User: The target is a Uma2 family endonuclease from a Chloroflexaceae bacterium, and the binder is a 79-residue minibinder.

Target sequence: MLPTTTATPPIVASEPSPAAPLLTGDELLELGDIGSCELLDGRLHAMTPPGAEHGRVEMRLGRYLDVFVEQHQLGWVVGGETGIYIRRDPDTVRGMDLAVISHQRAPDGLGVGYLTIAPELVVEIVSPSDRWGEIEAKLSDYFSIGVEQVWLVQPRTTSVYVYRSLTERTLLTSDDTLHGTGILTGFSVRVATLFGG

Starting binder: GQEELNKEIEEVFQEVKKRALARIKTDQGKMELDQIEKALKQARGNLEKEVKILRIAAKILPASAQDFLNLADQIAAVI

Computed backbone of the complex, before any changes:
């Protein structure tokens, strides 16, 4: 039987907190599988699960990347909203739809927690609920830690933006071919293939 | 026994959840409370983990922090 002797503390009134207590990525990991969420400057941000179209496109592109990366022994492909640290104190942890990390960037492997090593490539697949401001914030975060490219995959328009920086991007439509660069040199897939049934 | 303790913890948490829901006015806050409950269900029977989760919950939903911390303290006292 739980003890009942602990008094309810008074409601904390009027003391300005420098901020509400902030979570770390380690604390977020302690919660286990609690569904889709990110950590933004120490605050939990819960998200709805992605829809079936998002999942199908992610799986398709992930398969092409994983086969290429494995065949050329380049490193790892991760998916499923894999967490990555952007900043610490307070912590920001973003979930990546897909990412490619080279053995060169991760000579000791990826570890078991959230990533602390910037991928060469991050893929973000746009959902109908995504707002452009939220997408721009993610892009800014990824480039801030040294990601080389972000592929923004847009199922609604059957297109891909290839971002080389926040201000330098190329639009690929369904008739174009998506090419890898750097460690992914030689990778290619037709854009239409990502969305095709 | 242990199952009786687990049921008592669940009962107290449901009272805490009810009070938290009365304070929450946003879909974001409701989703966060559901995430806290999911974490506690996964930890059922692991008193040390339940205490950790409740202390984290106080950071997630500060308006309900006193209730989460009181339950954490109650559980910690019987470890």
């Amino acid at each position: 039987m739980l003890p009942t002797t602990t008094a309810t503390p008074p409601i904390v009134a009027s003391e300005p907190s420098p901020a509400a207590p902030l979570l770390t990525g380690d604390e977020l990991l302690e919660l286990g599988d609690i569904g889709s969420c990110e950590l933004l400057d120490g605050r939990l941000h819960a998200m709805t699960p992605p829809g079936a179209e998002h999942g199908r496109v992610e799986m398709r592109l992930g398969r092409y990347l994983d086969v290429f990366v494995e065949q050329h022994q380049l490193g790892w492909v991760v998916g499923g909203e894999t967490g990555i640290y952007i900043r610490r104190d307070p912590d920001t942890v973003r979930g990546m739809d897909l990412a490619v990390i080279s053995h060169q960037r991760a000579p000791d492997g990826l570890g078991v927690g959230y990533l602390t090593i910037a991928p060469e490539l991050v893929v973000e697949i746009v959902s109908p609920s995504d707002r452009w401001g939220e997408i721009e914030a993610k892009l800014s975060d990824y480039f801030s830690i040294g990601v080389e490219q972000v592929w923004l995959v847009q199922p609604r328009t059957t297109s891909v933006y290839v971002y080389r920086s926040l201000t330098e991007r190329t639009l690929l439509t369904s008739d174009d071919t998506l090419h890898g660069t750097g460690i992914l040199t030689g990778f290619s897939v037709r854009v239409a293939t990502l969305f095709g049934g | 026994g242990q199952e009786e303790l687990n049921k008592e913890i669940e009962e107290v948490f449901q009272e805490v959840k009810k009070r938290a829901l009365a304070r929450i006015k946003t879909d974001q806050g409701k989703m966060e409370l559901d995430q806290i409950e999911k974490a506690l269900k996964q930890a059922r029977g692991n008193l040390e983990k339940e205490v950790k989760i409740l202390r984290i919950a106080a950071k997630i939903l500060p308006a309900s922090a006193q209730d989460f911390l009181n339950l954490a303290d109650q559980i910690a006292a019987v470890i």

Where do they meet?

Model: Binder helices 2 and 3 cover a target surface made of a helix (E27, E30, L31), strands (C37, R43 to A46) and loops (A20 to L23, G32 to S36, M47, T48). Helices 1 and 4 touch the target's N-terminus. All structures and outcomes here are computed, with no affinity measured. Each variant changes the binder and is compared with the reference, the best design so far.

User: What do L5E in helix 1 and L71A in helix 4 do?

Model: Predicted binding is about the same, so the starting design remains the reference. Binder L5 rests against target L2 and L71 grazes it, while neither replacement keeps a steady contact. That hydrophobic patch appears dispensable.

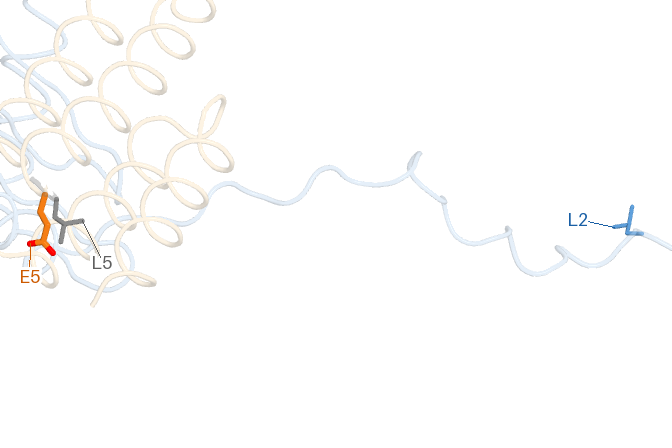
L5E near target L2, with the old side chain gray, the new one orange and target residues blue. Here and below, any dashes link polar atoms that lie close in one sampled model; the text counts only contacts that most of the models share.

User: What about Q35Y and A39S in helix 2, with N70D?

Model: This variant is predicted to bind better and becomes the reference. Binder Q35 touches target I34 and A46 and hydrogen-bonds to the backbone of I34 and S36. The tyrosine spreads across target I34 to C37 and A46, bonding to the backbone of S36 and M47. A broad ring with a polar tip plausibly suits this mix of side chains and exposed backbone. Binder S39 keeps alanine's contact with target L31 and adds a hydrogen bond to its backbone, while D70 has no steady partner. The individual contributions are not separated here.

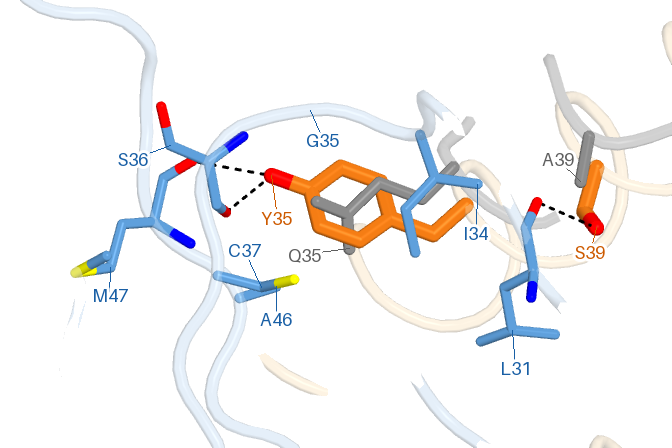
Q35Y and A39S with target L31, I34 to C37, A46 and M47.

User: And R23E in helix 1 with K52Q in helix 3?

Model: The pair is predicted to bind worse. Binder position 23 stays off the target, and 52 only brushes target E30 either way. The pose shifts, though: binder M31 leaves target M47 and T48 for L44, and Y35 loses target G35, despite a new salt bridge from binder E32 to target R43. Removing positive charge near an acidic helix may matter, but local contacts don't explain the shift.

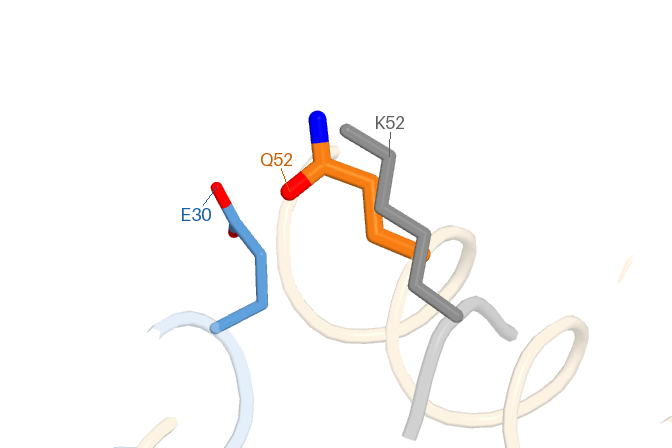
K52Q beside target E30.

User: How do R23F, K59V and D67E fare?

Model: They are predicted to bind far worse, and the complex cannot be placed reliably. Of the original residues, only K59, in helix 3, engages the target, lying along P21 and L23 and forming a salt bridge with E27. Valine lacks both the reach and the charge, making it the likeliest cause.

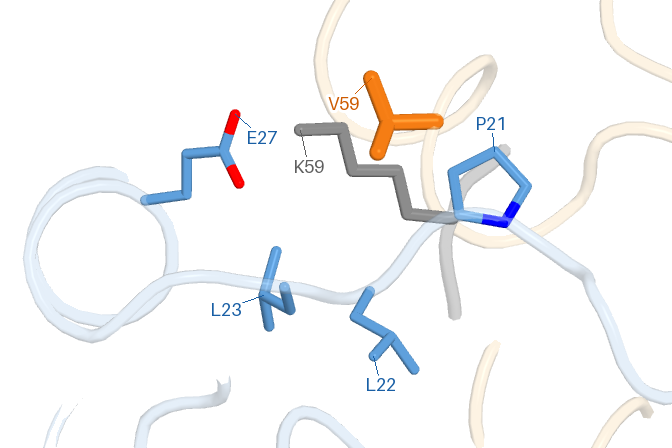
K59V with target P21, L22, L23 and E27.

User: What happens with Y35F and Q66R?

Model: The prediction is worse binding. Phenylalanine touches the same target residues as tyrosine but loses the backbone hydrogen bonds to S36 and M47. Binder R66 merely skims target P9, so the missing hydroxyl is the more plausible explanation.

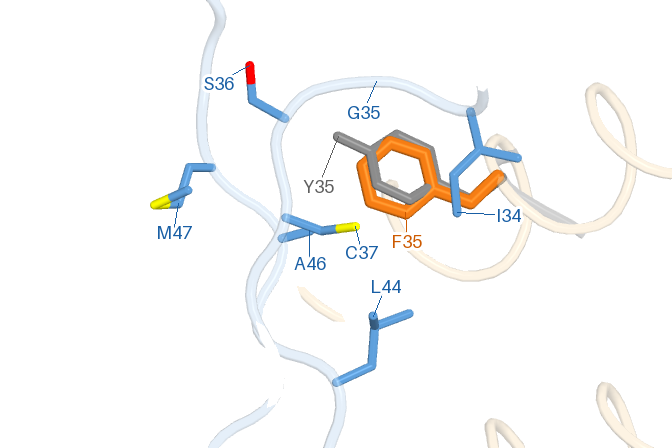
Y35F among target I34 to C37, L44, A46 and M47.

User: And Y35Q, I56K and L69R together?

Model: That variant is predicted to bind far worse, with no dependable pose. It removes the ring at binder position 35 and puts a charge at 56, where the helix 3 isoleucine nestles among target L23, E27, E30 and L31. Binder L69 has no steady contact to lose. Since the starting design binds with Q35 in the model, lysine beside the target's leucines may be the greater problem.

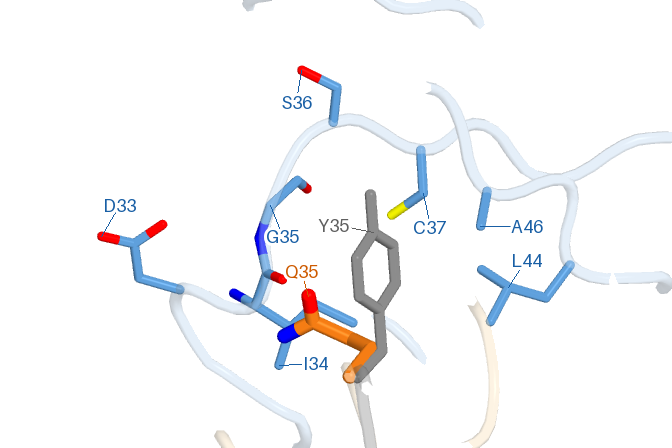
Y35Q, laid onto the reference pose, with target D33 to C37, L44 and A46.

User: What comes of E8D, Q28N and K49S?

Model: Binding is predicted to be far worse. In helix 2, Q28 lies against target H45, whereas the shorter asparagine only grazes L44 and A46. In helix 3, serine gives up K49's salt bridge and backbone hydrogen bond to target E30. Binder position 8 is now off the interface either way. Binder Y35 also loses its packing with target S36, and I56 with L23, suggesting that the shorter side chains loosen the wider fit.

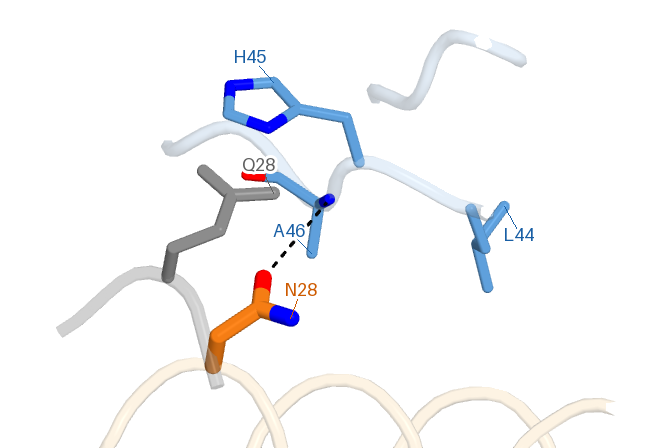
Q28N beside target L44, H45 and A46.

User: What about E32Q and D34E, both in helix 2?

Model: This pair is predicted to bind better, and it is carried forward as the reference. Binder E32 only brushes target L44 and A46, but glutamine hydrogen-bonds to the L44 backbone. Its amide can donate a hydrogen bond, which a charged glutamate cannot, and that may suit this strand. Binder position 34 has no steady contact before or after. The gain comes even though binder K49 loses its bonds to target E30.

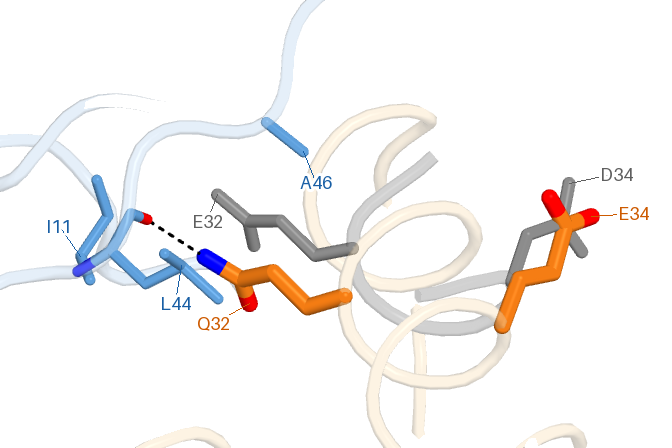
E32Q and D34E with target I11, L44 and A46.

User: How does Y35F do alongside K49Q and I60F?

Model: The combination is predicted to bind far worse. Binder F35 lacks tyrosine's backbone hydrogen bonds and slips off target S36. In helix 3, Q49 gains hydrogen bonds to target E30, and F60 adds target L31 to the L23 and L44 that isoleucine touches. Yet binder M31 loses target M47 and T48. The new contacts apparently fail to compensate, and the bulkier F60 may disturb the seating.

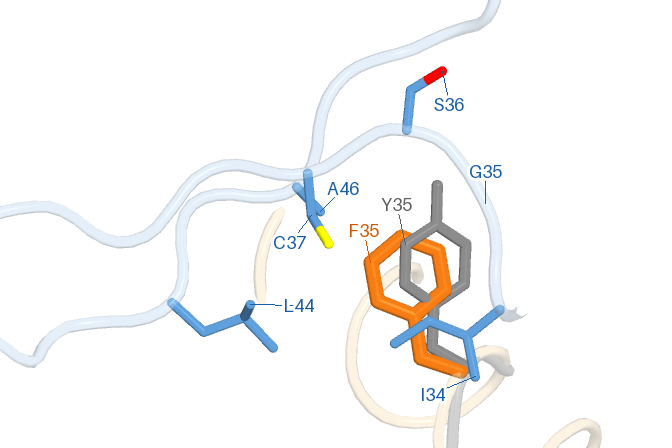
Y35F, with the old binder laid onto the new pose, among target I34 to C37, L44 and A46.

User: And Q28L, Y35W and K59Q?

Model: Far worse binding is predicted, and no trustworthy pose emerges. In the current reference, binder Q28 hydrogen-bonds to target H45 and the A46 backbone, which leucine's side chain cannot do. Tryptophan is larger than Y35 and lacks its hydroxyl, and Q59 cannot form a salt bridge with target E27. Any of these could contribute.

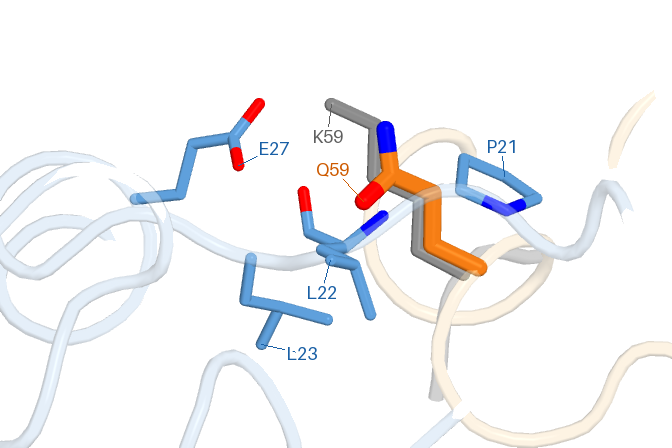
K59Q, laid onto the reference pose, with target P21, L22, L23 and E27.

User: What do Q28M, K38Q and S39A give, all in helix 2?

Model: They are predicted to bind far worse. Methionine still lies against target H45 and A46 but without glutamine's hydrogen bonds. Binder Q38 gives up lysine's contact with target I34 and only skims D33, and A39 loses the bond to the target's L31 backbone. Binder Y35 also loses its bond to target M47. Packing alone seems not to replace these polar links.

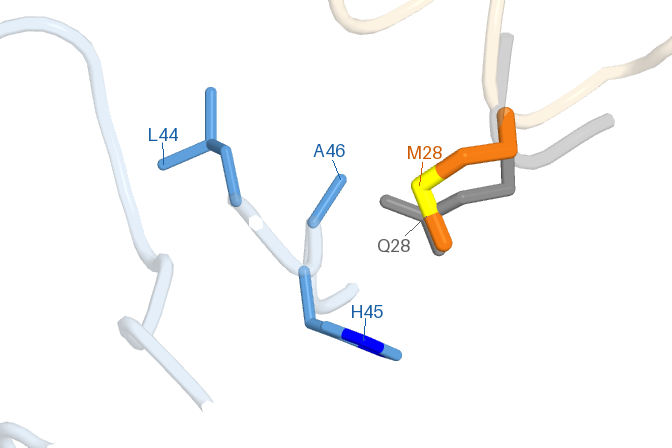
Q28M beside target L44, H45 and A46.

User: What about Q32K, Y35D and E50N?

Model: This variant is predicted to bind far worse, with its placement uncertain. Binder E50 has no steady contact, so suspicion falls on the other changes. Lysine replaces the amide bonded to the target's L44 backbone, and aspartate puts a short, charged group where the tyrosine ring covers target I34 and A46.

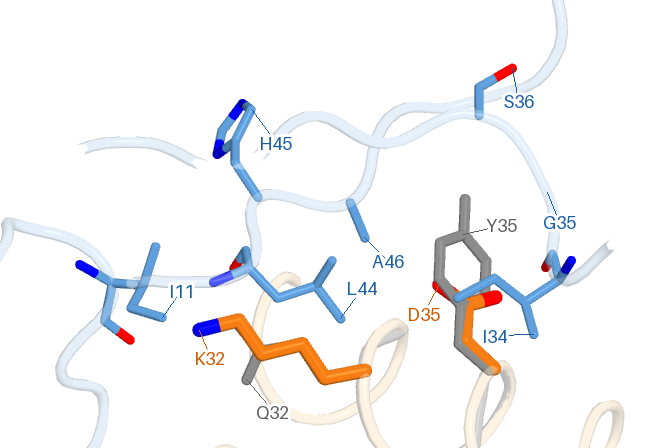
Y35D and Q32K, laid onto the reference pose, with target I11, I34 to S36 and L44 to A46.

User: And S39A with D67E?

Model: Predicted binding is essentially unchanged, and the reference stays. Alanine keeps the contact with target L31 without the hydrogen bond, and binder position 67 remains off the interface. The serine hydroxyl therefore seems optional, which points to Y35 for the earlier gain, and to Q28M or K38Q for the loss in their variant.

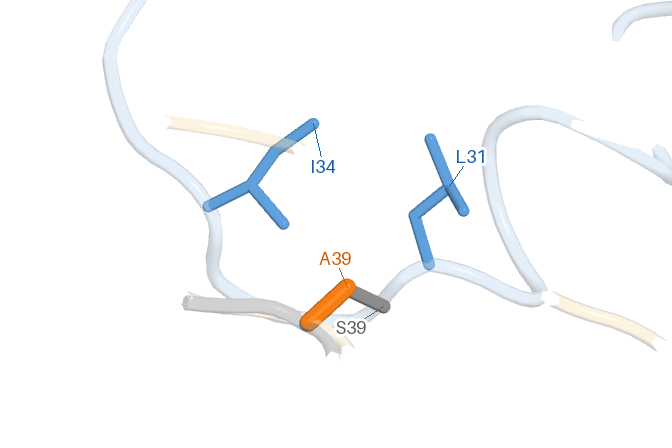
S39A, with the old binder laid onto the new pose, beside target L31 and I34.

User: How do Y35E and I56M fare?

Model: The pair is predicted to bind far worse, and the model finds no convincing arrangement. Glutamate trades the ring at binder position 35 for a charge facing target backbone. Methionine stays hydrophobic but may fit target L23 and L31 less well than the branched I56. Their effects cannot be separated.

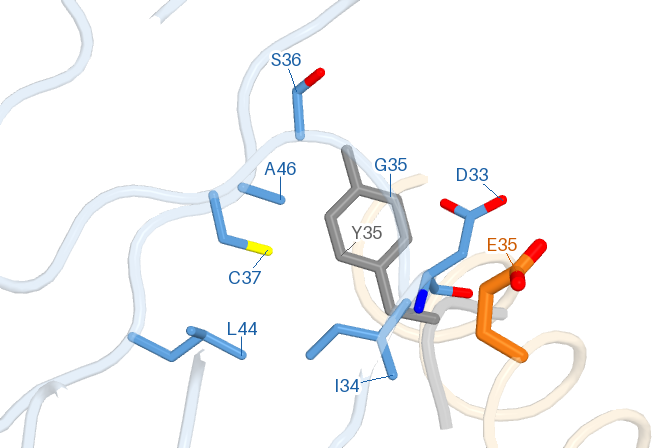
Y35E with target D33 to C37, L44 and A46.

User: What happens with G1S and Q32E?

Model: They are predicted to bind worse. The binder's first residue has no steady contact either way, while E32 loses the hydrogen bond to the target's L44 backbone and just grazes L44 and A46. Binder E34 is still present, so this supports glutamine as the useful half of the E32Q and D34E pair.

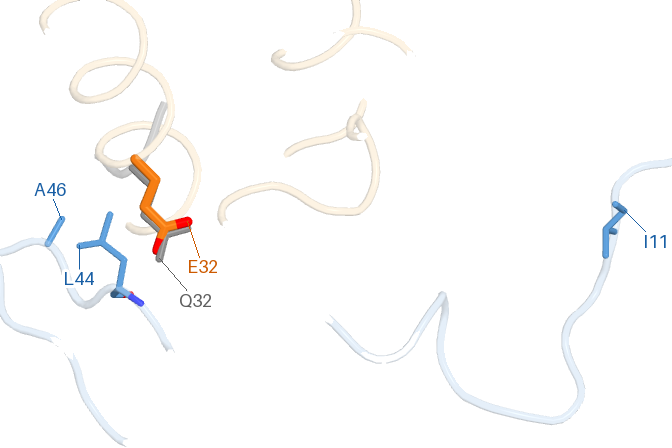
Q32E with target I11, L44 and A46.

User: And K49Y, I53N and I56Y, all in helix 3?

Model: The prediction is far worse binding, without a reliable pose. Binder K49 only brushes target E30 in the reference, but I53 and I56 both rest on target L31. Asparagine makes that contact polar, and tyrosine may be too large for the space at 56, so disruption of this hydrophobic patch is a reasonable guess.

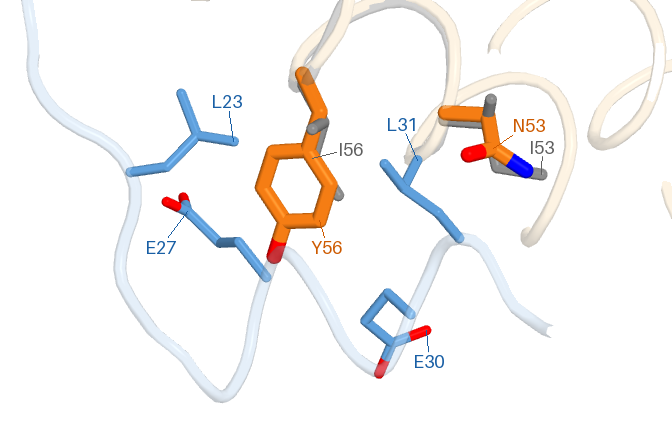
I56Y and I53N, laid onto the reference pose, with target L23, E27, E30 and L31.

User: What about K38T, S39K and I53D?

Model: These are predicted to bind far worse. Binder T38 loses target I34, and the long K39 only skims target L31 to D33 where serine sits snugly. Binder D53 still touches target L31, but sets a charge against a hydrophobic side chain. Binder Y35 moves toward target L31 and L44, losing I34, G35 and its bond to S36, so the changes seem to unseat the ring.

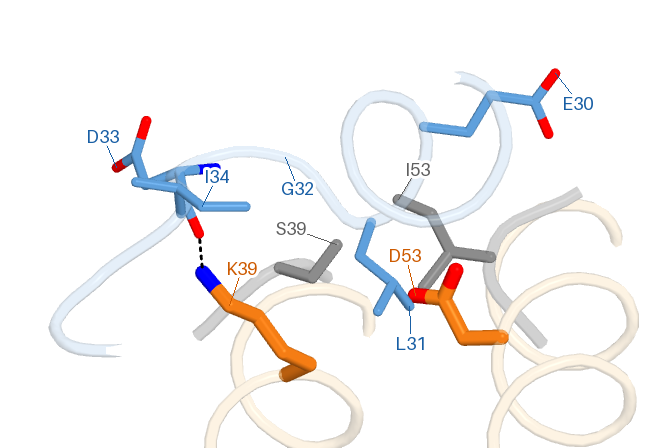
S39K and I53D with target E30 to I34.

User: Which design is best overall?

Model: The one carrying E32Q, D34E, Q35Y, A39S and N70D. It is predicted to bind far better than the start, with a confidently modelled interface.

Final binder: GQEELNKEIEEVFQEVKKRALARIKTDQGKMQLEYIEKSLKQARGNLEKEVKILRIAAKILPASAQDFLDLADQIAAVI

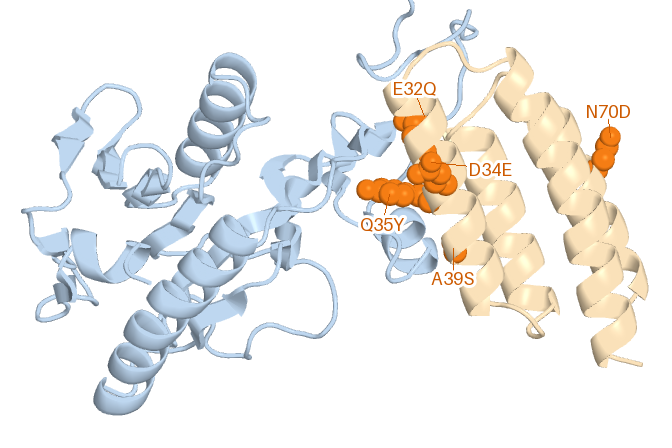
The final complex, with the target pale blue, the binder pale orange and side chains that differ from the start as orange spheres.

User: What does this target want from a binder?

Model: On binder helix 2, the predictions favor tyrosine at 35, with its ring across target I34 to C37 and A46 and hydrogen bonds to the backbone. They favor glutamines at 28 and 32 for bonding to the target's L44 to A46 strand, and a small residue, serine or alanine, at 39 against target L31. The best design also keeps M31 on target A46 to T48 and K38 on target I34.

On helix 3, they favor isoleucines at 53, 56 and 60 over target L23, L31 and L44, and lysine at 59 to pair with target E27.

They disfavor losing the hydroxyl or ring at binder position 35, charge at 32, losing glutamine at 28, a long side chain at 39, and polar or bulky replacements for those isoleucines. Most of these changes come in combinations, so the evidence is firmest for Y35 and Q32.